The target is a bacterial nucleotidyltransferase family protein.

Target sequence: MLNQQLILPHKKINSFCQKWNVVEFALFGSVLRSDFNQSSDVDVLVTFAPDSQTSLFDLAQMQIELQEIFSRPVDLVEKSSLKNPYRKSEIIESALIVFQSENQL

Starting nanobody, numbered sequentially rather than by an antibody scheme: EVQLVESGGGVVQPGGSLRLSCVASRIIPNSKHMAWYRQTPGNQRDWLATIINEDLKVYADSVKGRFTVSRDNAKNTVYLQMNSLRPEDTALYYCRDDRRSYWGQGTLVTVSS

Folding the sequences together gives this model.
């Protein structure tokens, strides 16, 4: 029973999402657990618009930018790249959504 | 069909406090991520805070130290305690189960001298 508060740089996250055409930005993994701390990596799940043409170079640059935004290592995962259906379902169902385009309504 | 009703808004001076309530029409399971948003005219709704179960609370940095999210499962209610209010906090405030597309009518908060 541990009360945990997590503060997110939401303005920087929103700007990042607009720049890269991210329609959903979520956190998963250790950020959702009570043992998350300042040395923990940040696991980020992004979803792009259906007709996005994001390259591997773009993903590498995005990870660099996120590491600056969070001031720590970031593990960037694209939702469409998840292959294992059990891991994919587990991640999606528990992920903390912090940005979502209203066009998804 | 689940409905969420926001209340507790009003007019308050800068530096003041308000507590918003979000009452669900049905029991909210502890596993639900309940979140608060706000909207100013001409802008998209902006995420403020999420509570996951009773223990994990996540905040946007714009409200750090001023806003507190909590839940009372016995009352089927999620709260947003807002302290040290500023004119830029003037907005329509919404709560939502972040896995659902339902939006309520919201509750208006006006911070003005």
């Amino acid at each position: 029973m541990l009360n945990q508060q997590l503060i997110l740089p939401h303005k920087k996250i929103n700007s990042f999402c607009q720049k890269w055409n991210v329609v959903e930005f979520a956190l998963f993994g250790s950020v959702l657990r009570s043992d998350f701390n300042q040395s923990s990596d940040v696991d980020v799940l992004v979803t792009f618009a259906p007709d996005s043409q994001t390259s591997l170079f773009d993903l590498a640059q995005m990870q660099i930018e996120l590491q600056e935004i969070f001031s720590r290592p970031v593990d960037l995962v694209e939702k469409s790249s998840l292959k294992n259906p059990y891991r994919k379902s587990e991640i999606i169902e528990s992920a903390l959504i912090v940005f979502q385009s209203e066009n998804q309504l | 069909e689940v409905q969420l009703v926001e209340s507790g808004g009003g007019v308050v001076q800068p530096g003041g406090s308000l507590r918003l309530s979000c009452v669900a029409s049905r029991i909210i399971p502890n596993s639900k991520h309940m979140a608060w948003y706000r909207q100013t005219p001409g802008n998209q709704r902006d995420w403020l805070a999420t509570i996951i179960n009773e223990d994990l609370k996540v905040y946007a940095d714009s409200v750090k130290g001023r806003f507190t999210v909590s839940r009372d499962n016995a009352k089927n209610t999620v709260y947003l305690q807002m302290n040290s209010l500023r004119p830029e906090d003037t907005a329509l405030y919404y709560c939502r189960d972040d896995r659902r597309s339902y939006w309520g009518q919201g509750t208006l908060v006006t911070v003005s001298s």

Nothing was measured at the bench: every structure and every effect on binding here is a model's prediction.

The first candidate was Arg99Ser, in the nanobody's CDR3 loop. The arginine had rested against target Glu93 and hydrogen-bonded to the backbone there and at Ile92. The predicted affinity conferred by Arg99Ser fell far below that of the starting design, which remained the current lead. No reliable bound pose emerged, probably because serine has neither the reach nor the positive charge to engage this end of a target helix.

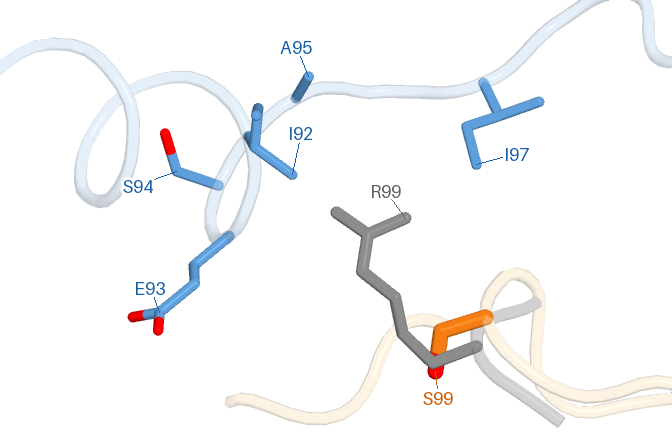
Arg99Ser laid onto the earlier pose near target Ile92 and Glu93, with the old side chain gray, the new one orange and target residues blue. In every panel, a dashed line is a polar contact in that particular model; the description keeps to bonds found in a majority of the models.

Asp98Leu/Arg99Tyr replaced the same arginine along with its neighbor, which only grazed target Ile97. With these substitutions, the nanobody was predicted to bind much less readily than the current lead. The model could not place it with confidence. Losing the charge at binder position 99 is a plausible cause, though the leucine may have contributed.

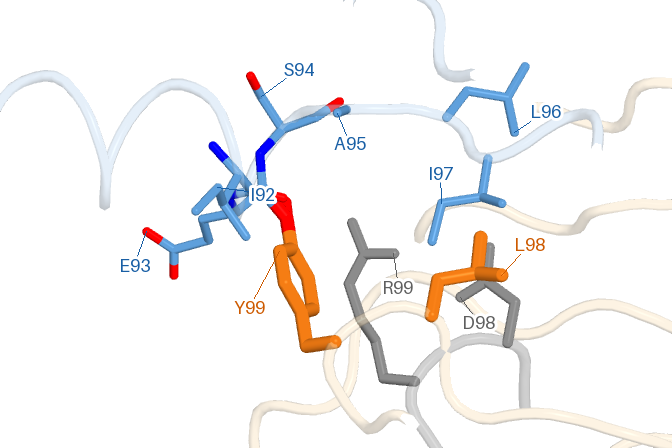
Asp98Leu/Arg99Tyr beside the target stretch from Ile92 to Ile97.

Lys57Arg altered a CDR2 residue whose backbone paired with that of target Gln4 and Leu6. Predicted binding by the Lys57Arg variant surpassed that of the current lead, and it took over. The pairing survived, and binder Ile52 now packed against target Leu96. Arginine made no new contact itself, so any benefit may have been indirect, through how the loop sat.

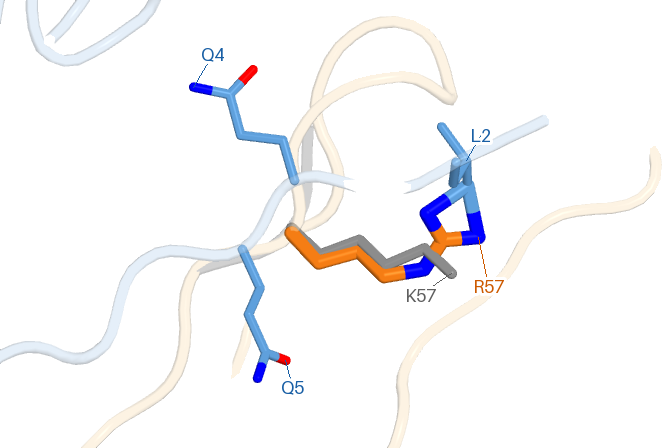
Lys57Arg next to target Leu2, Gln4 and Gln5.

Asp55Asn/Leu56Pro stayed in CDR2, where the aspartate brushed target Leu2 and Gln4 and the leucine lay against target Gln4 and Leu32. The pair's computed affinity trailed the current lead's by a wide margin, and no convincing complex formed. Proline restricts the backbone and lacks an amide hydrogen, which could disturb the strand pairing next door, although it was not tested alone.

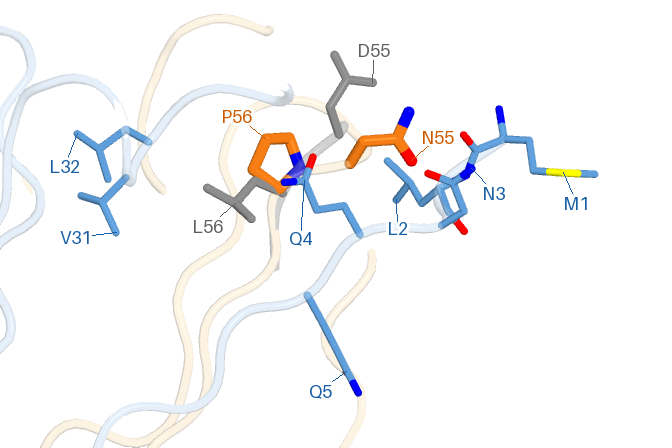
Asp55Asn/Leu56Pro laid onto the earlier pose near target Leu2, Gln4 and Leu32.

Asn30Ser/Glu54Asn changed a CDR1 residue and a CDR2 residue, neither in steady contact with the target. The resulting nanobody was expected to bind about as before, and the current lead stayed. Ser30 remained clear of the interface and Asn54 just skimmed target Asn3, so there seemed little to gain or lose.

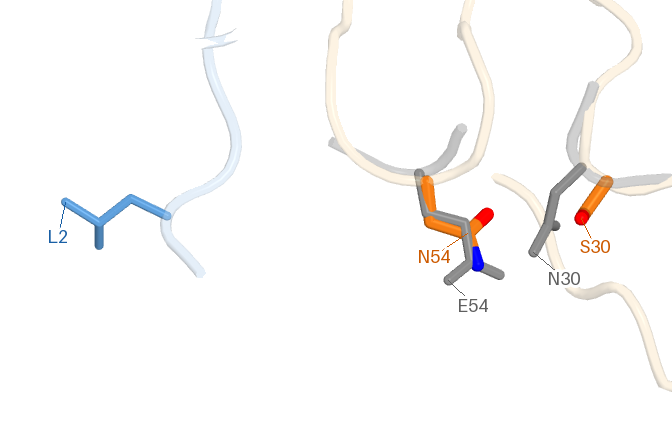
Asn30Ser/Glu54Asn, with target Leu2 drawn.

Glu54Arg/Leu56Lys put positive charges in place of that uninvolved glutamate and the leucine lying on target Gln4 and Leu32. Modelled binding was far weaker than the current lead's, with no dependable pose. Lysine would likely make a poor partner for the greasy target Leu32, and either new charge might be repelled by target Arg33 nearby.

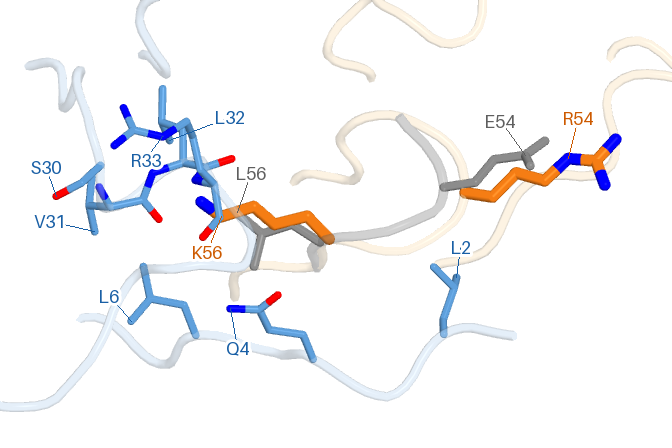
Glu54Arg/Leu56Lys laid onto the earlier pose near target Gln4, Leu32 and Arg33.

Next came Tyr59Ser/Ser101Val. The CDR2 tyrosine had covered target Gln5 and Ile7 while its backbone paired with target Leu6 and Leu8; the CDR3 serine hardly reached target Leu105. Predicted affinity dropped far below that of the current lead. Ser59 kept the backbone pairing and hydrogen-bonded to target Gln5, but the ring's packing was gone, and Val101 found no lasting contact. A small polar group was probably a poor trade for a broad aromatic surface, though the valine may share the blame.

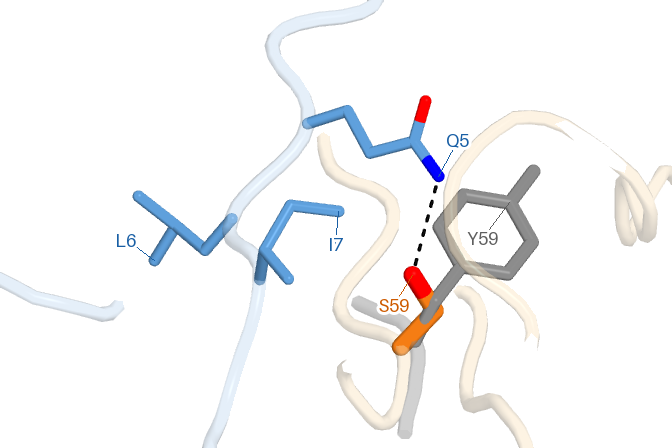
Tyr59Ser against target Gln5, Leu6 and Ile7.

Glu54Tyr/Asp55Phe swapped two CDR2 acids for aromatics. The glutamate had no regular partner, and the aspartate only brushed target Leu2 and Gln4. So modified, the nanobody was predicted to bind less readily than the current lead. Tyr54 packed on target Met1, while Phe55 touched target Ser34 and formed a backbone hydrogen bond with target Gln4. However, framework Asp46 lost its hydrogen bond to target Asn14, suggesting that fitting the rings at one edge cost something at another.

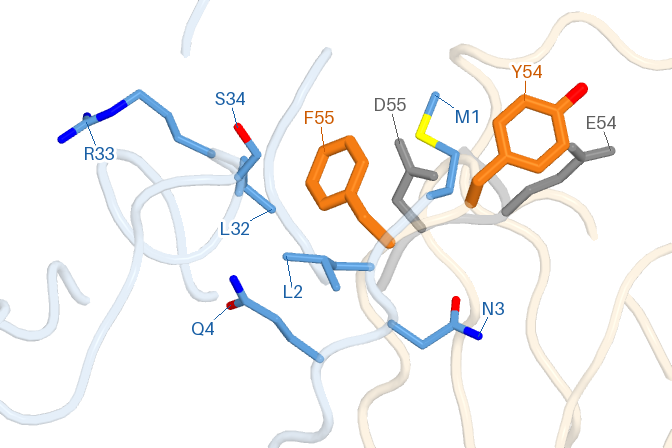
Glu54Tyr/Asp55Phe near target Met1, Gln4 and Ser34.

Asp55Arg/Arg99Thr replaced the same lightly engaged aspartate and the CDR3 arginine, which in the current lead packed on target Glu93 and bonded to the backbone of target Ile92, Glu93 and Ala95. Computed binding lagged far behind the current lead's, and the model found no trustworthy pose. Arg55 could not be judged separately, but the result fitted a need for a long, positive side chain at binder position 99.

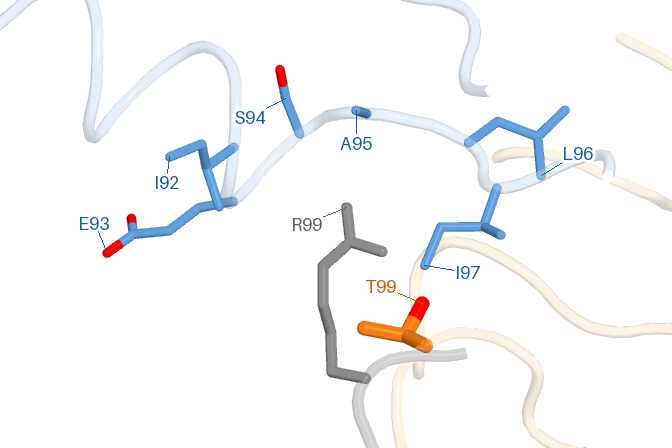
Arg99Thr beside target Ile92, Glu93 and Ala95.

Asp98Val/Ser101Gly changed two CDR3 residues with only glancing contacts, the aspartate to target Leu96 and Ile97 and the serine to target Leu105. The affinity predicted for this pair was far lower than the current lead's, with no well-defined complex. Such light contacts do not explain the loss; the loop's own shape may have suffered.

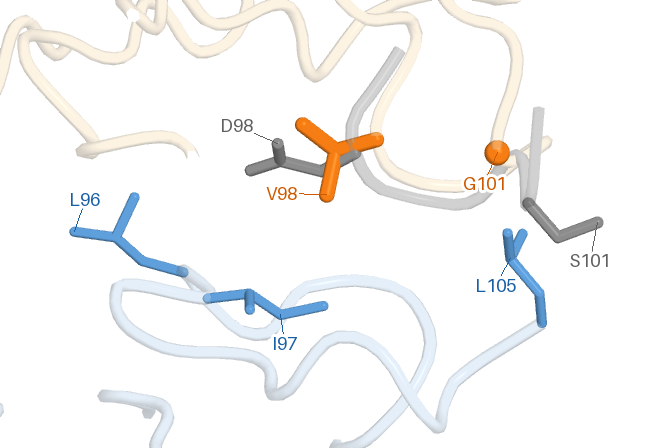
Asp98Val/Ser101Gly with target Leu96, Ile97 and Leu105.

Glu54Asn/Arg99Lys combined a change at the uninvolved CDR2 glutamate with another replacement for the arginine that held the backbone around target Glu93. This nanobody was predicted to bind more readily and became the current lead. Lys99 still lay against target Glu93 and bonded to the backbone of target Ala95, while framework Gln44 gained a hydrogen bond to the backbone of target Gln100. Asn54 had no steady contact. Unlike serine, tyrosine or threonine, lysine kept both length and charge, which should suit an acidic neighbor and the exposed carbonyls at a helix end. Glu54Asn had made little difference alongside Asn30Ser, hinting at the lysine without isolating it.

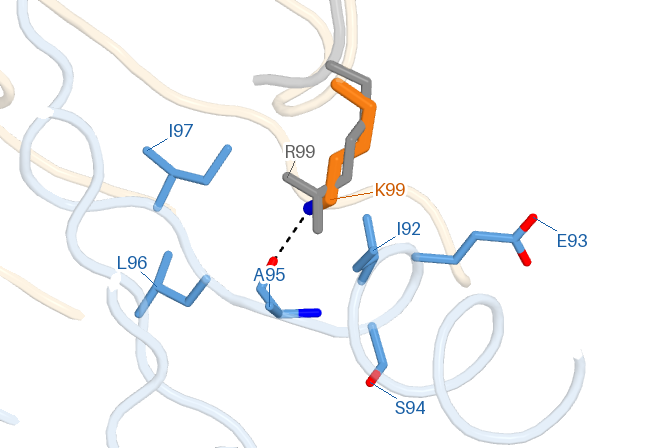
Arg99Lys beside target Ile92, Glu93 and Ala95.

In His33Ile/Val58Lys, the CDR1 histidine had touched target Ser94 and bonded to the backbone of target Ala95, and the CDR2 valine had nestled among target Leu6, Leu8 and Leu96. Predicted binding fell far short of the current lead's, and no credible pose was found. Burying a charge among leucines is costly and isoleucine cannot supply the histidine's hydrogen bond, so either substitution could have been responsible.

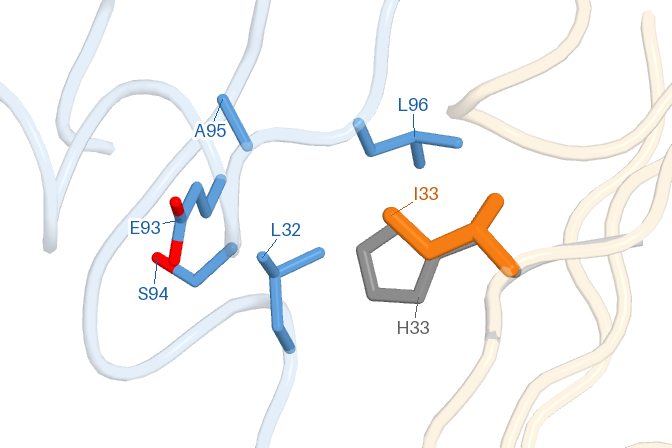
His33Ile laid onto the earlier pose near target Ser94, Ala95 and Leu96.

Asp55Ser/Asp98Tyr replaced one aspartate that skimmed target Gln4 and another that now hydrogen-bonded to the backbone of target Ile97. The modelled affinity was much poorer than the current lead's. Ser55 paired with the backbone of target Gln4, but Tyr98 merely grazed target Glu93. Binder Tyr37 and Arg100 picked up contacts with target Ile97, while binder Gln44, Leu56 and Lys99 lost theirs with target Gln100, Gln5 and Glu93, respectively. The bulky ring may have pushed CDR3 into a less favorable arrangement.

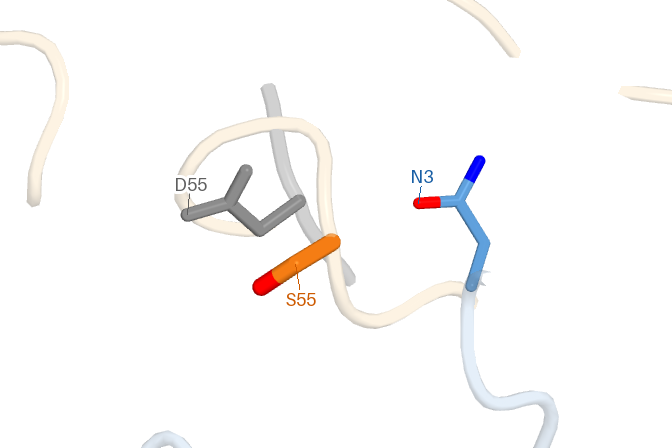
Asp55Ser, with target Asn3 drawn.

Asp98Gln changed only the aspartate bonded to the backbone of target Ile97. The nanobody was expected to bind much as before, so the current lead was kept. The longer glutamine bonded to the backbone of target Ala95 and Ile97 and packed on target Leu96 and Ile97, but binder Lys99 gave up its own bond to that alanine. The gains and the loss apparently cancelled.

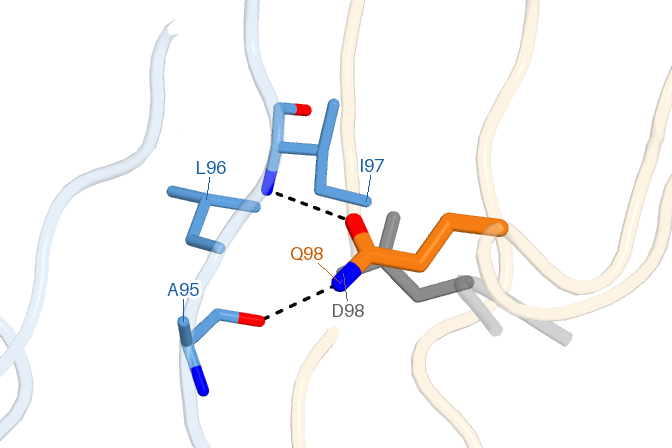
Asp98Gln along target Ala95, Leu96 and Ile97.

Leu56Met/Val58Leu made conservative changes to the CDR2 leucine on target Gln4, Gln5 and Leu32 and the valine among target Leu6, Leu8 and Leu96. Computed binding by this variant trailed that of the current lead. Met56 exchanged target Gln5 for Arg33, and Leu58 no longer touched target Leu96. In the framework, Tyr37 gained a bond to target Ile97, but Gln44 and Arg45 lost bonds to target Gln100 and Glu102. Shape seemed to matter here as well as hydrophobicity.

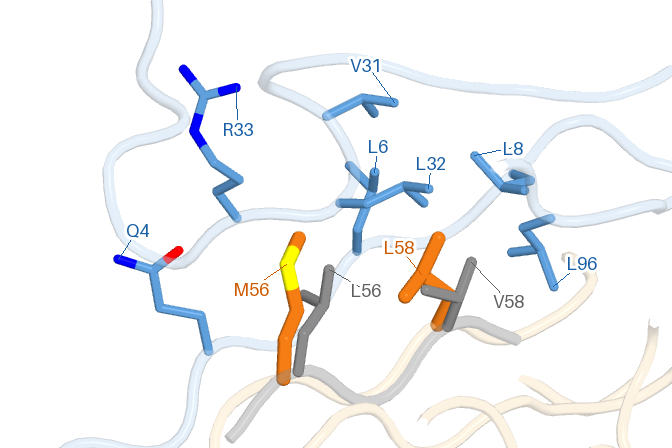
Leu56Met/Val58Leu among target Leu6, Leu8, Leu32 and Leu96.

Ile52Leu/Asp55Gly altered the CDR2 isoleucine that packed on target Leu96 and the aspartate at the fringe of target Gln4. The pair's predicted affinity exceeded that of the current lead, which it replaced. Leu52 reached target Leu32, while Gly55 had no steady contact. Binder His33 now packed on target Leu96, and binder Asn54 bonded to the backbone of target Leu32. Glycine's flexibility and leucine's different branching may together have let the loop settle against this hydrophobic patch.

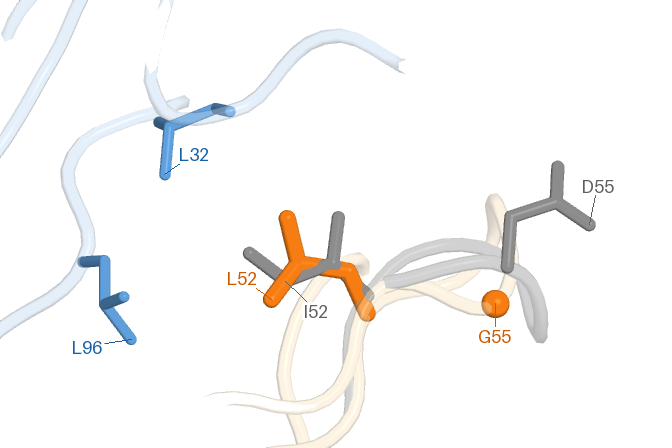
Ile52Leu/Asp55Gly near target Leu32 and Leu96.

Arg57Trp placed a large aromatic at the CDR2 position whose backbone paired with target Leu6. Carrying it, the nanobody was predicted to bind less readily than the current lead. Tryptophan packed on target Gln5, but the backbone bond disappeared. Lysine and arginine had both supported that pairing, which was probably worth more than the added packing.

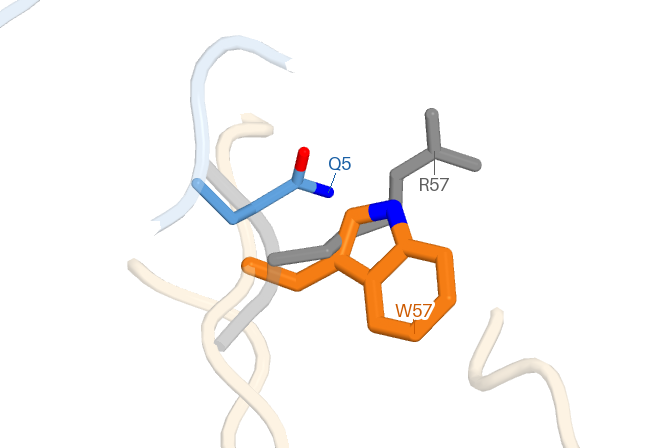
Arg57Trp next to target Gln5.

His33Tyr/Asp98Gln addressed neighboring parts of the target. The histidine had bonded to the backbone of target Ser94 and Ala95 and packed on target Leu96; the aspartate had bonded to the backbone of target Ile97. Modelled binding surpassed that of the current lead, and both substitutions were carried forward. Tyr33 kept the bond to target Ser94 and spread across target Ser94, Ala95 and Leu96. Gln98 bonded to the backbone of target Ala95 and Ile97 and packed on the latter. Since Asp98Gln alone had been neutral in an earlier lead, the tyrosine's broader ring was a plausible contributor, though the two may have cooperated.

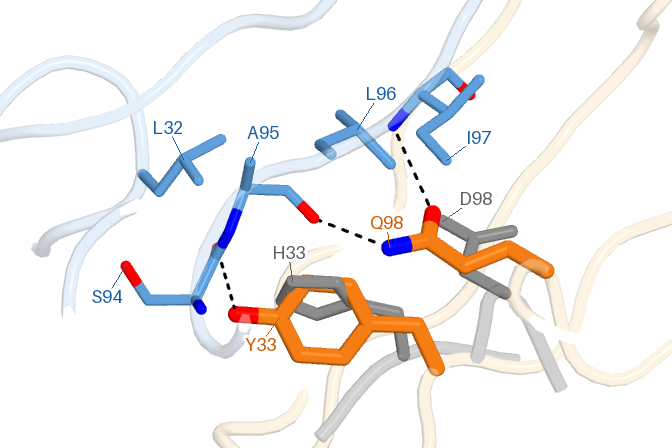
His33Tyr/Asp98Gln along the target stretch from Ser94 to Ile97.

Leu52Ala/Gly55Leu shrank the residue now spanning target Leu32 and Leu96 and enlarged the one just brushing target Leu2 and Gln4. The predicted affinity roughly equalled that of the current lead, which stayed in place. Ala52 lost steady contact and Leu55 only skimmed target Gln4. Binder Asn54 and Leu56 lost contacts with target Leu32 and Gln5, respectively, while binder Gln98 gained packing on target Leu96. That may have compensated, but evidently neither Leu52 nor Gly55 was indispensable.

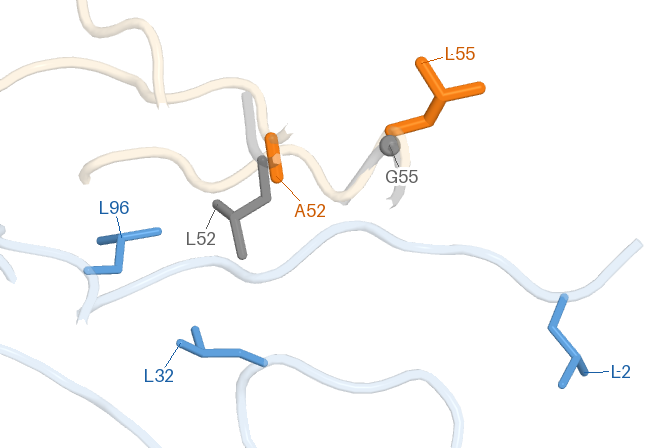
Leu52Ala/Gly55Leu near target Leu2, Leu32 and Leu96.

The best design overall carried His33Tyr/Ile52Leu/Glu54Asn/Asp55Gly/Lys57Arg/Asp98Gln/Arg99Lys. It was predicted to bind far better than the starting nanobody, with a confidently modelled interface.

Final sequence: EVQLVESGGGVVQPGGSLRLSCVASRIIPNSKYMAWYRQTPGNQRDWLATILNNGLRVYADSVKGRFTVSRDNAKNTVYLQMNSLRPEDTALYYCRDQKRSYWGQGTLVTVSS

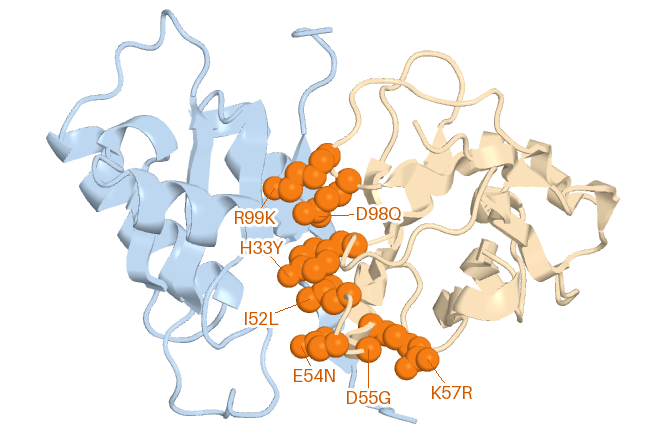
The whole final complex, with the target pale blue, the binder pale orange and side chains that differ from the start as orange spheres.

For this target, the predictions favor a binder that pairs backbone to backbone with the stretch from target Gln4 to Leu8, using binder positions 57, 59 and 61. Arginine did best at 57, and tyrosine at 59 covered target Gln5 and Ile7. Beside that strand, target Leu6, Leu8, Leu32 and Leu96 call for well-fitted hydrophobic side chains, especially binder Leu56 and Val58, with binder Leu52 more negotiable.

The exposed backbone from target Ile92 to Ile97 favors hydrogen-bond donors: a long, positive residue at binder position 99, a ring that also packs at 33, and glutamine at 98, where aspartate served too. The framework contacts were never substituted but persisted in the best design, including binder Trp47 on target Leu8, His10 and Val98, binder Asp46 bonded to target Asn14, and the salt bridge from binder Arg45 to target Glu102.

The predictions argue against removing the charge at binder position 99 or putting tryptophan at 57. With less certainty, since they were tried only in pairs, they also disfavor lysine or proline at 56, lysine at 58, serine at 59, hydrophobic or aromatic residues at 98, and aromatics at both 54 and 55. New contacts tended to pay only when the existing pairing and packing stayed largely intact.